The target is UPF0102 protein ENK61_08870, from Pseudomonadota.

Target sequence: MSRLPKNTRQQAERKGRWAENFAVWFLRFQLFTILARRVKTPGGEIDIVARRGDLIVFVEVKMRQQKSAMEDALSSVNKRRIIAAANYFLAANPKLFHKPLRFDVIFLAPRAWPTHLKGAFETP

Starting binder sequence: MKRSKEGDIYIATKVVTADGLTHILEVEMGDDYAEIVYTVYDKNGKEILKSEEEIDTSPPGGIRLDEKSKEKLFNYIADMAEKIFDEMVL

This is the structural model for those sequences.
Amino acid sequence: MSRLPKNTRQQAERKGRWAENFAVWFLRFQLFTILARRVKTPGGEIDIVARRGDLIVFVEVKMRQQKSAMEDALSSVNKRRIIAAANYFLAANPKLFHKPLRFDVIFLAPRAWPTHLKGAFETP
Amino acid sequence: MKRSKEGDIYIATKVVTADGLTHILEVEMGDDYAEIVYTVYDKNGKEILKSEEEIDTSPPGGIRLDEKSKEKLFNYIADMAEKIFDEMVL
Repeated sequence: MSRLPKNTRQQAERKGRWAENFAVWFLRFQLFTILARRVKTPGGEIDIVARRGDLIVFVEVKMRQQKSAMEDALSSVNKRRIIAAANYFLAANPKLFHKPLRFDVIFLAPRAWPTHLKGAFETP
Repeated sequence: MKRSKEGDIYIATKVVTADGLTHILEVEMGDDYAEIVYTVYDKNGKEILKSEEEIDTSPPGGIRLDEKSKEKLFNYIADMAEKIFDEMVL
């Protein structure tokens, strides 16, 4: 019976948490308030929900080996699941319905400053 | 918000029922971490949303906070979490 590859799985989880933690710091540096993190719903997941003034932003964090891979990283974003999860979040928190909403992507790459693509996609 | 201490772990919980949904905020703090969990259940008790945030609360250089300082840190984190929860839910 082979042992599970604990170190490899734990390393992937730590890298994901590090990237998300850095994105949270980056957002707070821009004066966003973090409303929720790692939001799980039946329709999908949201990495970060943030607020700045009246603006509510649903943020996906993407990690890439190089900054030049940003187009490929953006194409891999599962917009339908993020939008579905956002709808669950808004249904649970109806006071947010009338606030402006935006969907952002934060790209992280080694030895590069984060790229914050504001309004990366919209609901249909 | 109800606050308690179980052994060395500080715990705070707030529950709000609105529009058939039950919103639960849970804050837990140990020696080197804090965790904020926000959960929403529908009227049948089914979990429809869960959010988790972990905070590293380790003092620099391996310094240990005394109990009074830990309590102040916990109350700060719990107050902040409650303010955000109230803004979203109430």

Every structure and outcome here comes from computer prediction, and none was measured in a lab.

## Step 1: Y33E

Binder Tyr33, in strand 4, has no steady contact with the target. What does Y33E do?

Prediction: The edit is predicted to be neutral. Glu33 makes no steady contact either, although binder Met88 loses touch with target Phe89. The starting sequence remains the working design, which changes only when a step improves on it.

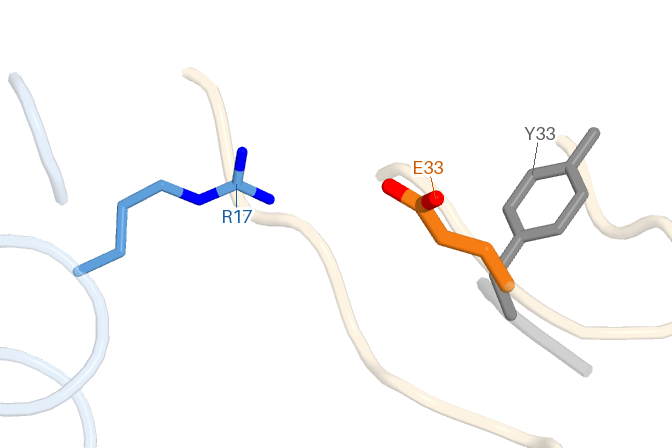
Y33E with target Arg17; in close-ups, old side chains are gray, new ones orange and target residues blue. Dashes in these pictures mark polar contacts in a single prediction; some don't hold up in repeat predictions, and the text doesn't count them.

## Step 2: E52T

In binder strand 5, Glu52 forms a backbone-to-backbone hydrogen bond with target Arg37. How does E52T fare?

Prediction: It is predicted to be tolerated, with no gain, and is not kept. Thr52 makes the same bond, probably because the side chain takes no part in it.

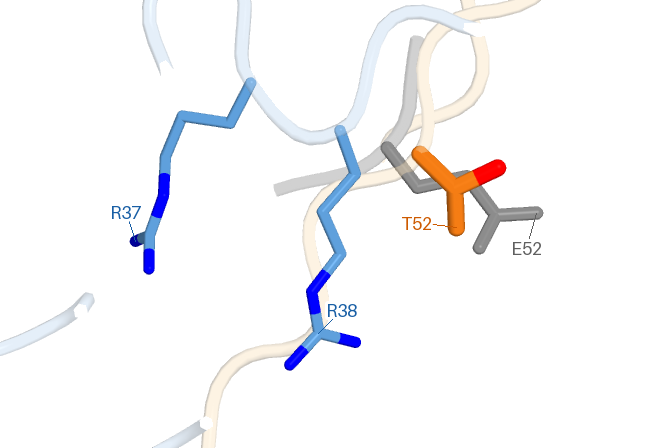
E52T with target Arg37 and Arg38.

## Step 3: L49A and M88Y

Binder Leu49, in strand 5, rests against target Val39, Thr41 and Phe89. Binder Met88, in the helix, touches target Leu35 and Phe89. What follows from L49A with M88Y?

Prediction: The pair is predicted to be severely damaging, and no reliable binding arrangement emerges. Alanine may leave a hollow and tyrosine may crowd its neighbors, but their effects cannot be separated.

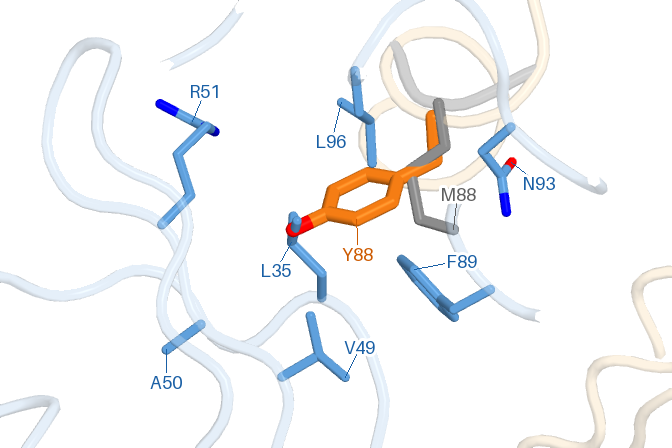
M88Y, overlaid on the earlier pose, with target residues including Leu35, Phe89 and Asn93.

## Step 4: S51T

Binder Ser51, in strand 5, hydrogen-bonds to the backbone of target Arg37 and touches target Val39. What happens when S51T adds a methyl group?

Prediction: The modelled interaction gets weaker. Thr51 lies against target Ala36 and Val39, but the hydrogen bond is gone. The methyl may turn the hydroxyl away from its partner.

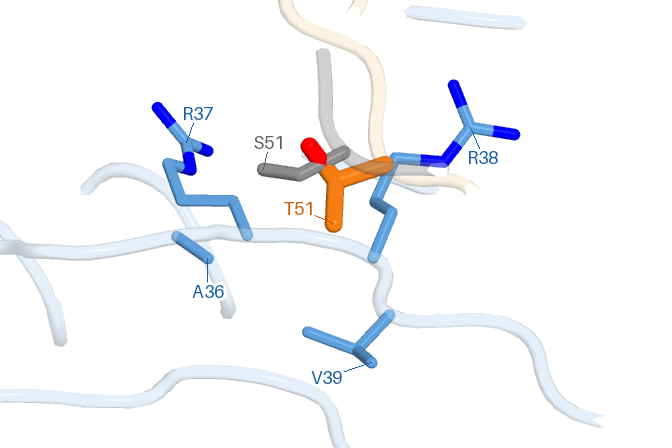
S51T with target Ala36, Arg37, Arg38 and Val39.

## Step 5: D86E and M88R

In the binder helix, Asp86 has no steady target contact, while Met88 meets target Leu35 and Phe89. How does the complex respond to D86E with M88R?

Prediction: These edits are predicted to destabilize it greatly, leaving the binder's placement uncertain. A charged arginine against nonpolar side chains is the likelier cause, though neither edit is tested alone.

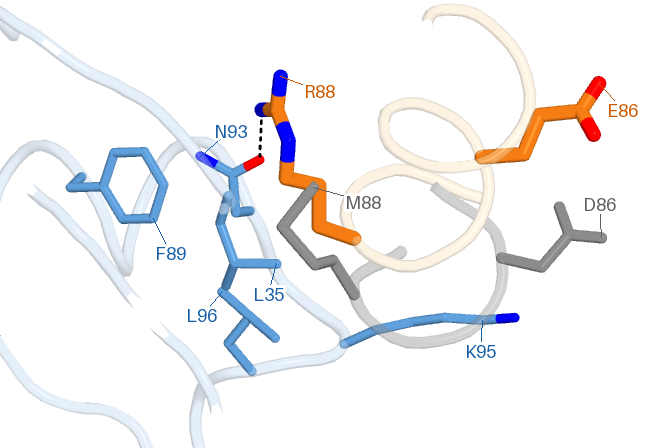
M88R and D86E with target residues including Leu35, Phe89 and Lys95.

## Step 6: S51T and E54A

Binder Ser51 bonds to the target Arg37 backbone, and Glu54, further along strand 5, grazes target Arg17. What does S51T do alongside E54A?

Prediction: The combination is predicted to diminish binding. Thr51 again exchanges the hydrogen bond for contact with target Ala36, and Ala54 has no steady partner. Given step 4, S51T could account for the decline.

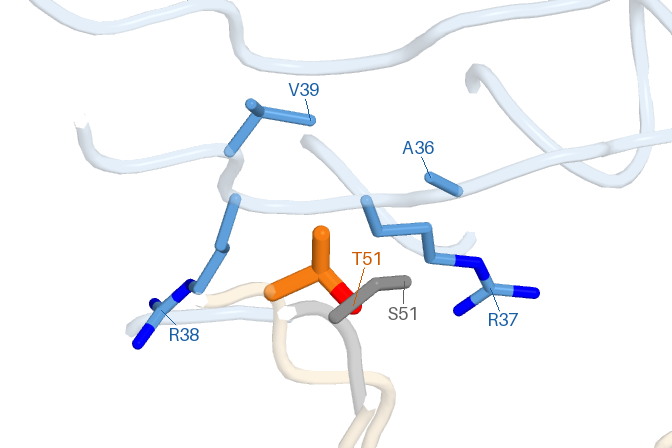
S51T with target residues Ala36 through Val39.

## Step 7: K50R

Binder Lys50, in strand 5, pairs its backbone with that of target Lys40. Does K50R, which preserves the charge, make a difference?

Prediction: It is predicted to boost binding and enters the working design. Arg50 keeps the backbone bond. Elsewhere, binder Glu35 forms a salt bridge with target Arg3, binder Ile48 meets target Tyr88, and binder Glu87 settles against target Arg51. With no new contact at position 50 itself, the benefit may be indirect.

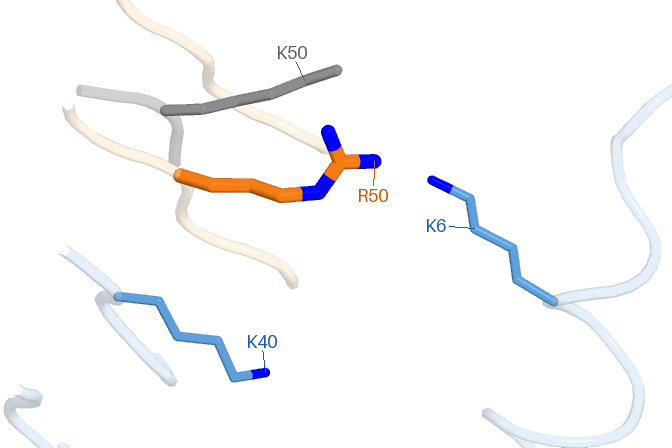
K50R with target Lys6 and Lys40.

## Step 8: E28D

Binder Glu28, in strand 3, only brushes target Arg3. What comes of shortening it with E28D?

Prediction: The edit is predicted to be deleterious and is dropped. Asp28 has no steady target contact, and the binder docks differently. Losing so faint a contact does not readily explain the shift.

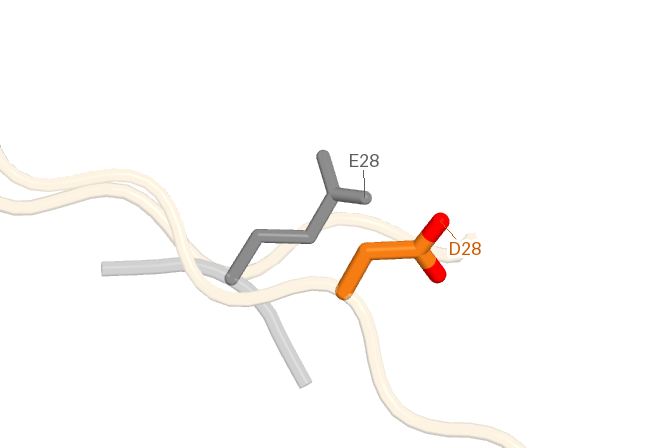
E28D, with the old binder overlaid on the new pose and no target residue close enough to draw.

## Step 9: M80P

Met80 sits in the binder helix without a steady target contact. What is the effect of M80P?

Prediction: The modelled interaction is about unchanged, so the edit is not kept. Pro80 also lacks a target partner, while binder Glu35 loses its bridge to target Arg3 and binder Glu87 its packing against target Arg51. Proline usually disrupts helices, so this result is weak reassurance about folding.

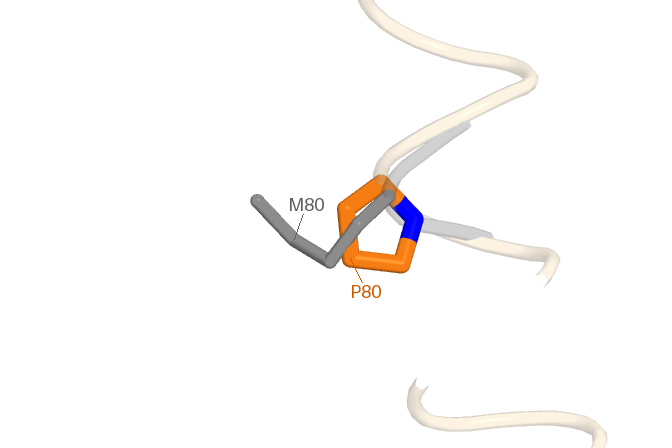
M80P, with no target residue near enough to show.

## Step 10: L49Y and E87K

Binder Leu49 touches target Val39, Thr41 and Phe89, and Glu87, in the binder helix, forms a salt bridge with target Arg51. Where do L49Y and E87K lead?

Prediction: Together they are predicted to diminish binding sharply, and the binder finds no dependable pose. Tyrosine may be too bulky for the leucine's site, and lysine would put a positive charge near target Arg51. Either could be responsible.

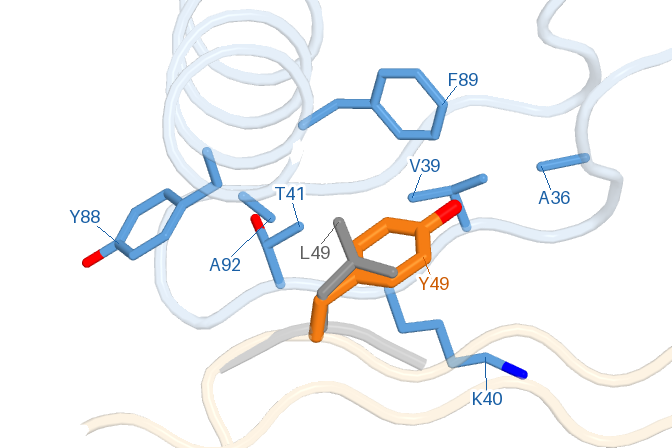
L49Y, overlaid on the earlier pose, with target residues including Val39, Thr41 and Phe89.

## Step 11: Y33E and E52L

Binder Tyr33 has no steady target partner, and binder Glu52 holds target Arg37 backbone to backbone. How do Y33E and E52L do together?

Prediction: They are predicted to be neutral and are set aside. Leu52 keeps the backbone bond, as threonine did, and Glu33 finds no partner. Binder Glu54 gains a salt bridge with target Arg38, while the contacts lost in step 9 disappear again, suggesting that they are dispensable.

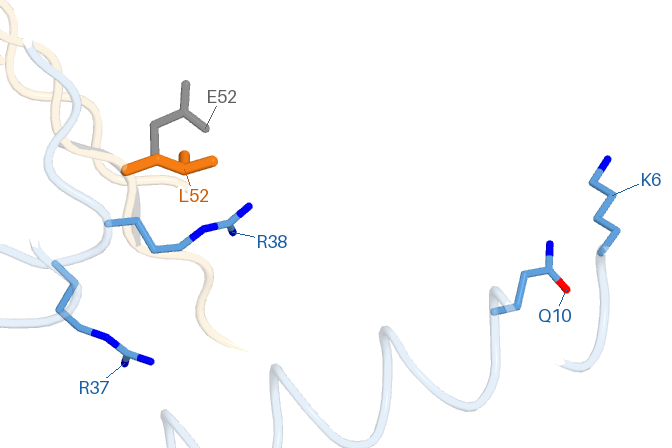
E52L with target Lys6, Gln10, Arg37 and Arg38.

## Step 12: S51T beside Arg50

Binder Ser51 still bonds to the target Arg37 backbone, but now has Arg50 as its neighbor. How does S51T behave here?

Prediction: The edit is predicted to destabilize the complex. Thr51 touches target Ala36 and Val39 without making the bond, and other contacts with target Arg3, Thr41 and Arg51 are lost. The added packing apparently cannot replace a well-placed hydroxyl.

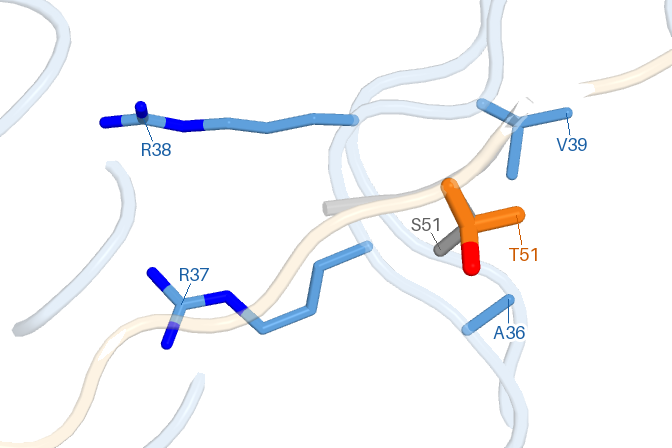
S51T beside target Ala36, Arg37, Arg38 and Val39.

## Step 13: E52D

Binder Glu52 is linked to target Arg37 through their backbones. Does shortening its side chain with E52D matter?

Prediction: The edit is predicted to be tolerated, but brings no gain and is left out. Asp52 retains the bond, further evidence that this position contributes mainly its backbone.

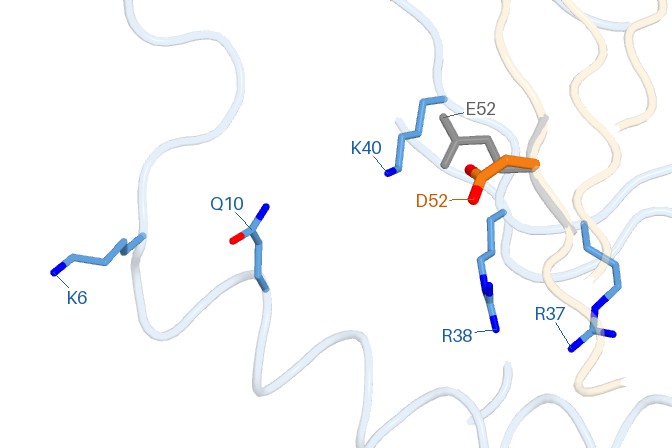
E52D with target residues including Arg37, Arg38 and Lys40.

## Step 14: S51D and E53S

Two residues in binder strand 5 engage target Arg37: Ser51 bonds to its backbone, and Glu53 lies against it and forms a salt bridge. What do S51D and E53S bring?

Prediction: The modelled interaction gets much weaker, with no trustworthy pose. Aspartate lacks serine's hydroxyl, and serine lacks glutamate's charge and reach, so both holds on target Arg37 may fail together.

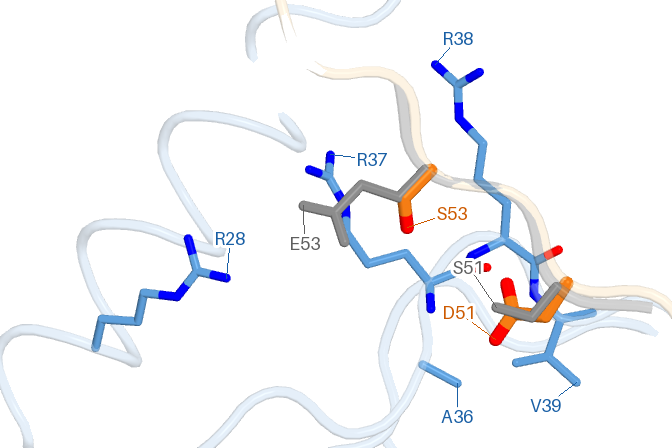
S51D and E53S, overlaid on the earlier pose, with target residues including Arg37 and Val39.

## Step 15: L49E

Binder Leu49 nestles against target Val39, Thr41 and Phe89. What does L49E do by itself?

Prediction: It is predicted to be highly deleterious, and the binder can no longer be placed with confidence. Burying a charge against this largely nonpolar patch is probably costly. The lone edit shows that position 49 matters, which steps 3 and 10 could only suggest.

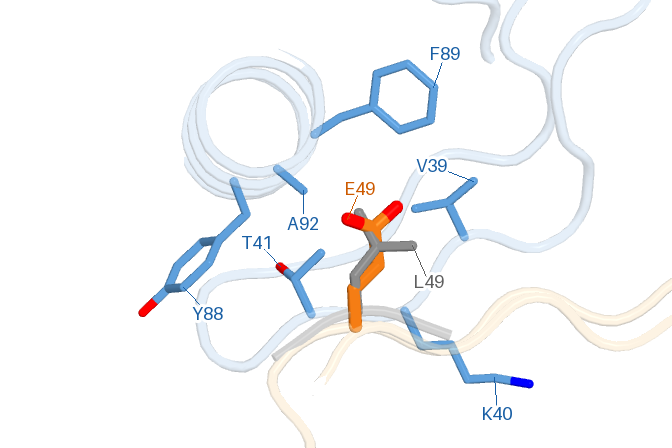
L49E, overlaid on the earlier pose, with target residues including Val39, Thr41 and Phe89.

## Step 16: R50K and T57I

Binder Arg50 pairs with the target Lys40 backbone, and Thr57, in a binder loop, has no steady target contact. What results from R50K with T57I?

Prediction: Binding is predicted to diminish. Lys50 keeps the backbone bond and Ile57 finds no partner, but contacts with target Arg3, Tyr88 and Thr41 vanish. This fits a reversal of step 7, although T57I may contribute.

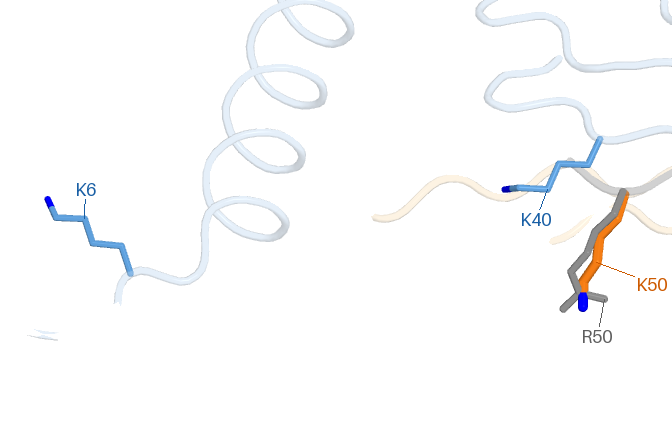
R50K with target Lys6 and Lys40.

## Step 17: E47Q and M88L

Glu47, in a binder loop, grazes target Pro42, and binder Met88 touches target Leu35 and Phe89. How do E47Q and M88L affect the complex?

Prediction: The pair is predicted to be advantageous, and both edits join the working design. Gln47 still only grazes target Pro42, while Leu88 keeps methionine's partners and adds target Asn93. Binder Glu52 gains a salt bridge with target Arg38, though binder Leu49 loses target Thr41 and binder Glu87 no longer lies against target Arg51. Leucine may fit the nonpolar patch more snugly, but neither edit can be credited alone.

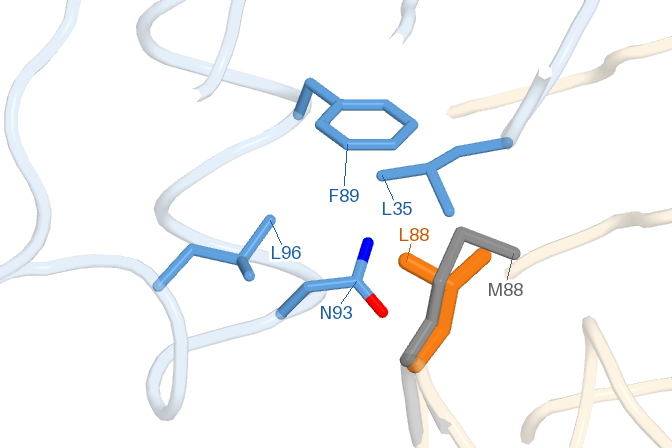
M88L with target Leu35, Phe89, Asn93 and Leu96.

## Step 18: E26N and E87S

Glu26, in binder strand 3, has no steady target contact. Binder Glu87 forms a salt bridge with target Arg51 and a backbone hydrogen bond to target Lys95. What happens with E26N and E87S?

Prediction: The edits are predicted to be very damaging. Ser87 only brushes those two target residues, Asn26 has no partner, and binder Glu52 loses its bridge to target Arg38. Removing the charge at position 87 is the likelier cause, though it is not isolated.

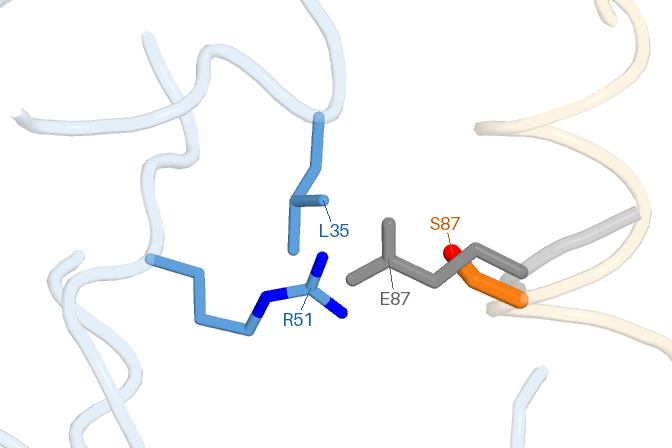
E87S with target Leu35 and Arg51.

## Step 19: V15T and Y33E

Val15, in binder strand 2, has no steady target contact, and binder Tyr33 now lightly touches target Asn7. What do V15T and Y33E achieve?

Prediction: The modelled interaction gets stronger, and both edits are kept. Neither new residue contacts the target steadily, and the bridge from binder Glu52 to target Arg38 is lost, so the contacts do not explain the gain. Y33E was predicted to be neutral earlier, but in different backgrounds, so the credit remains unassigned.

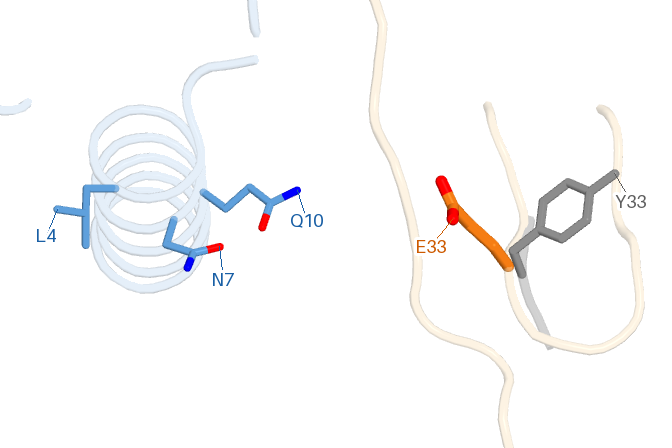
Y33E with target Leu4, Asn7 and Gln10.

## What this target wants

The best design carries V15T, Y33E, E47Q, K50R and M88L. It is predicted to bind far better than the starting design, with a confidently modelled interface.

Final binder sequence: MKRSKEGDIYIATKTVTADGLTHILEVEMGDDEAEIVYTVYDKNGKQILRSEEEIDTSPPGGIRLDEKSKEKLFNYIADMAEKIFDELVL

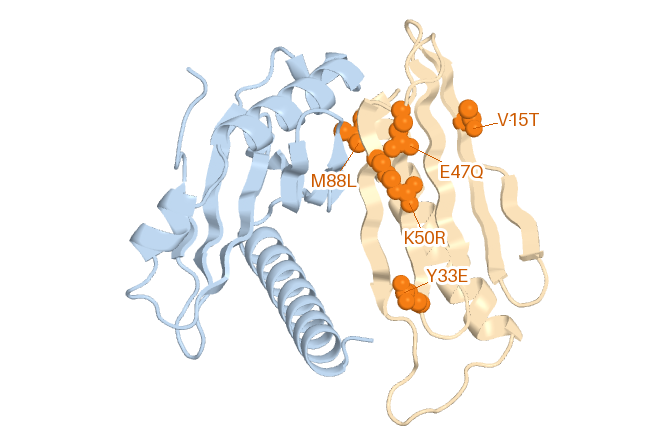
The final complex, with the target pale blue, the binder pale orange and the changed side chains as orange spheres.

The predictions favor a binder strand that pairs with the target backbone, through binder position 50 at target Lys40 and position 52 at target Arg37. Arginine is preferred to lysine at 50, while 52 accepts varied side chains. Between them, serine at 51 supplies a hydrogen bond that threonine repeatedly loses.

They also favor medium-sized nonpolar side chains around target Phe89: binder Leu49, which also meets target Val39, and Leu88 or methionine, which also meets target Leu35. Binder Glu53 and Glu87 complement target Arg37 and Arg51, though they were replaced only in paired edits. Other modelled contacts, untested by edits, include binder Leu21 and Val40 on target Ala92, binder Tyr38 with target Asn93, and binder Ile84 on target Leu35.

The predictions argue most directly against glutamate at binder position 49, threonine at 51 and aspartate at 28. With less certainty, they discourage alanine or tyrosine at 49, tyrosine or arginine at 88, and giving up the negative charge at 53 or 87.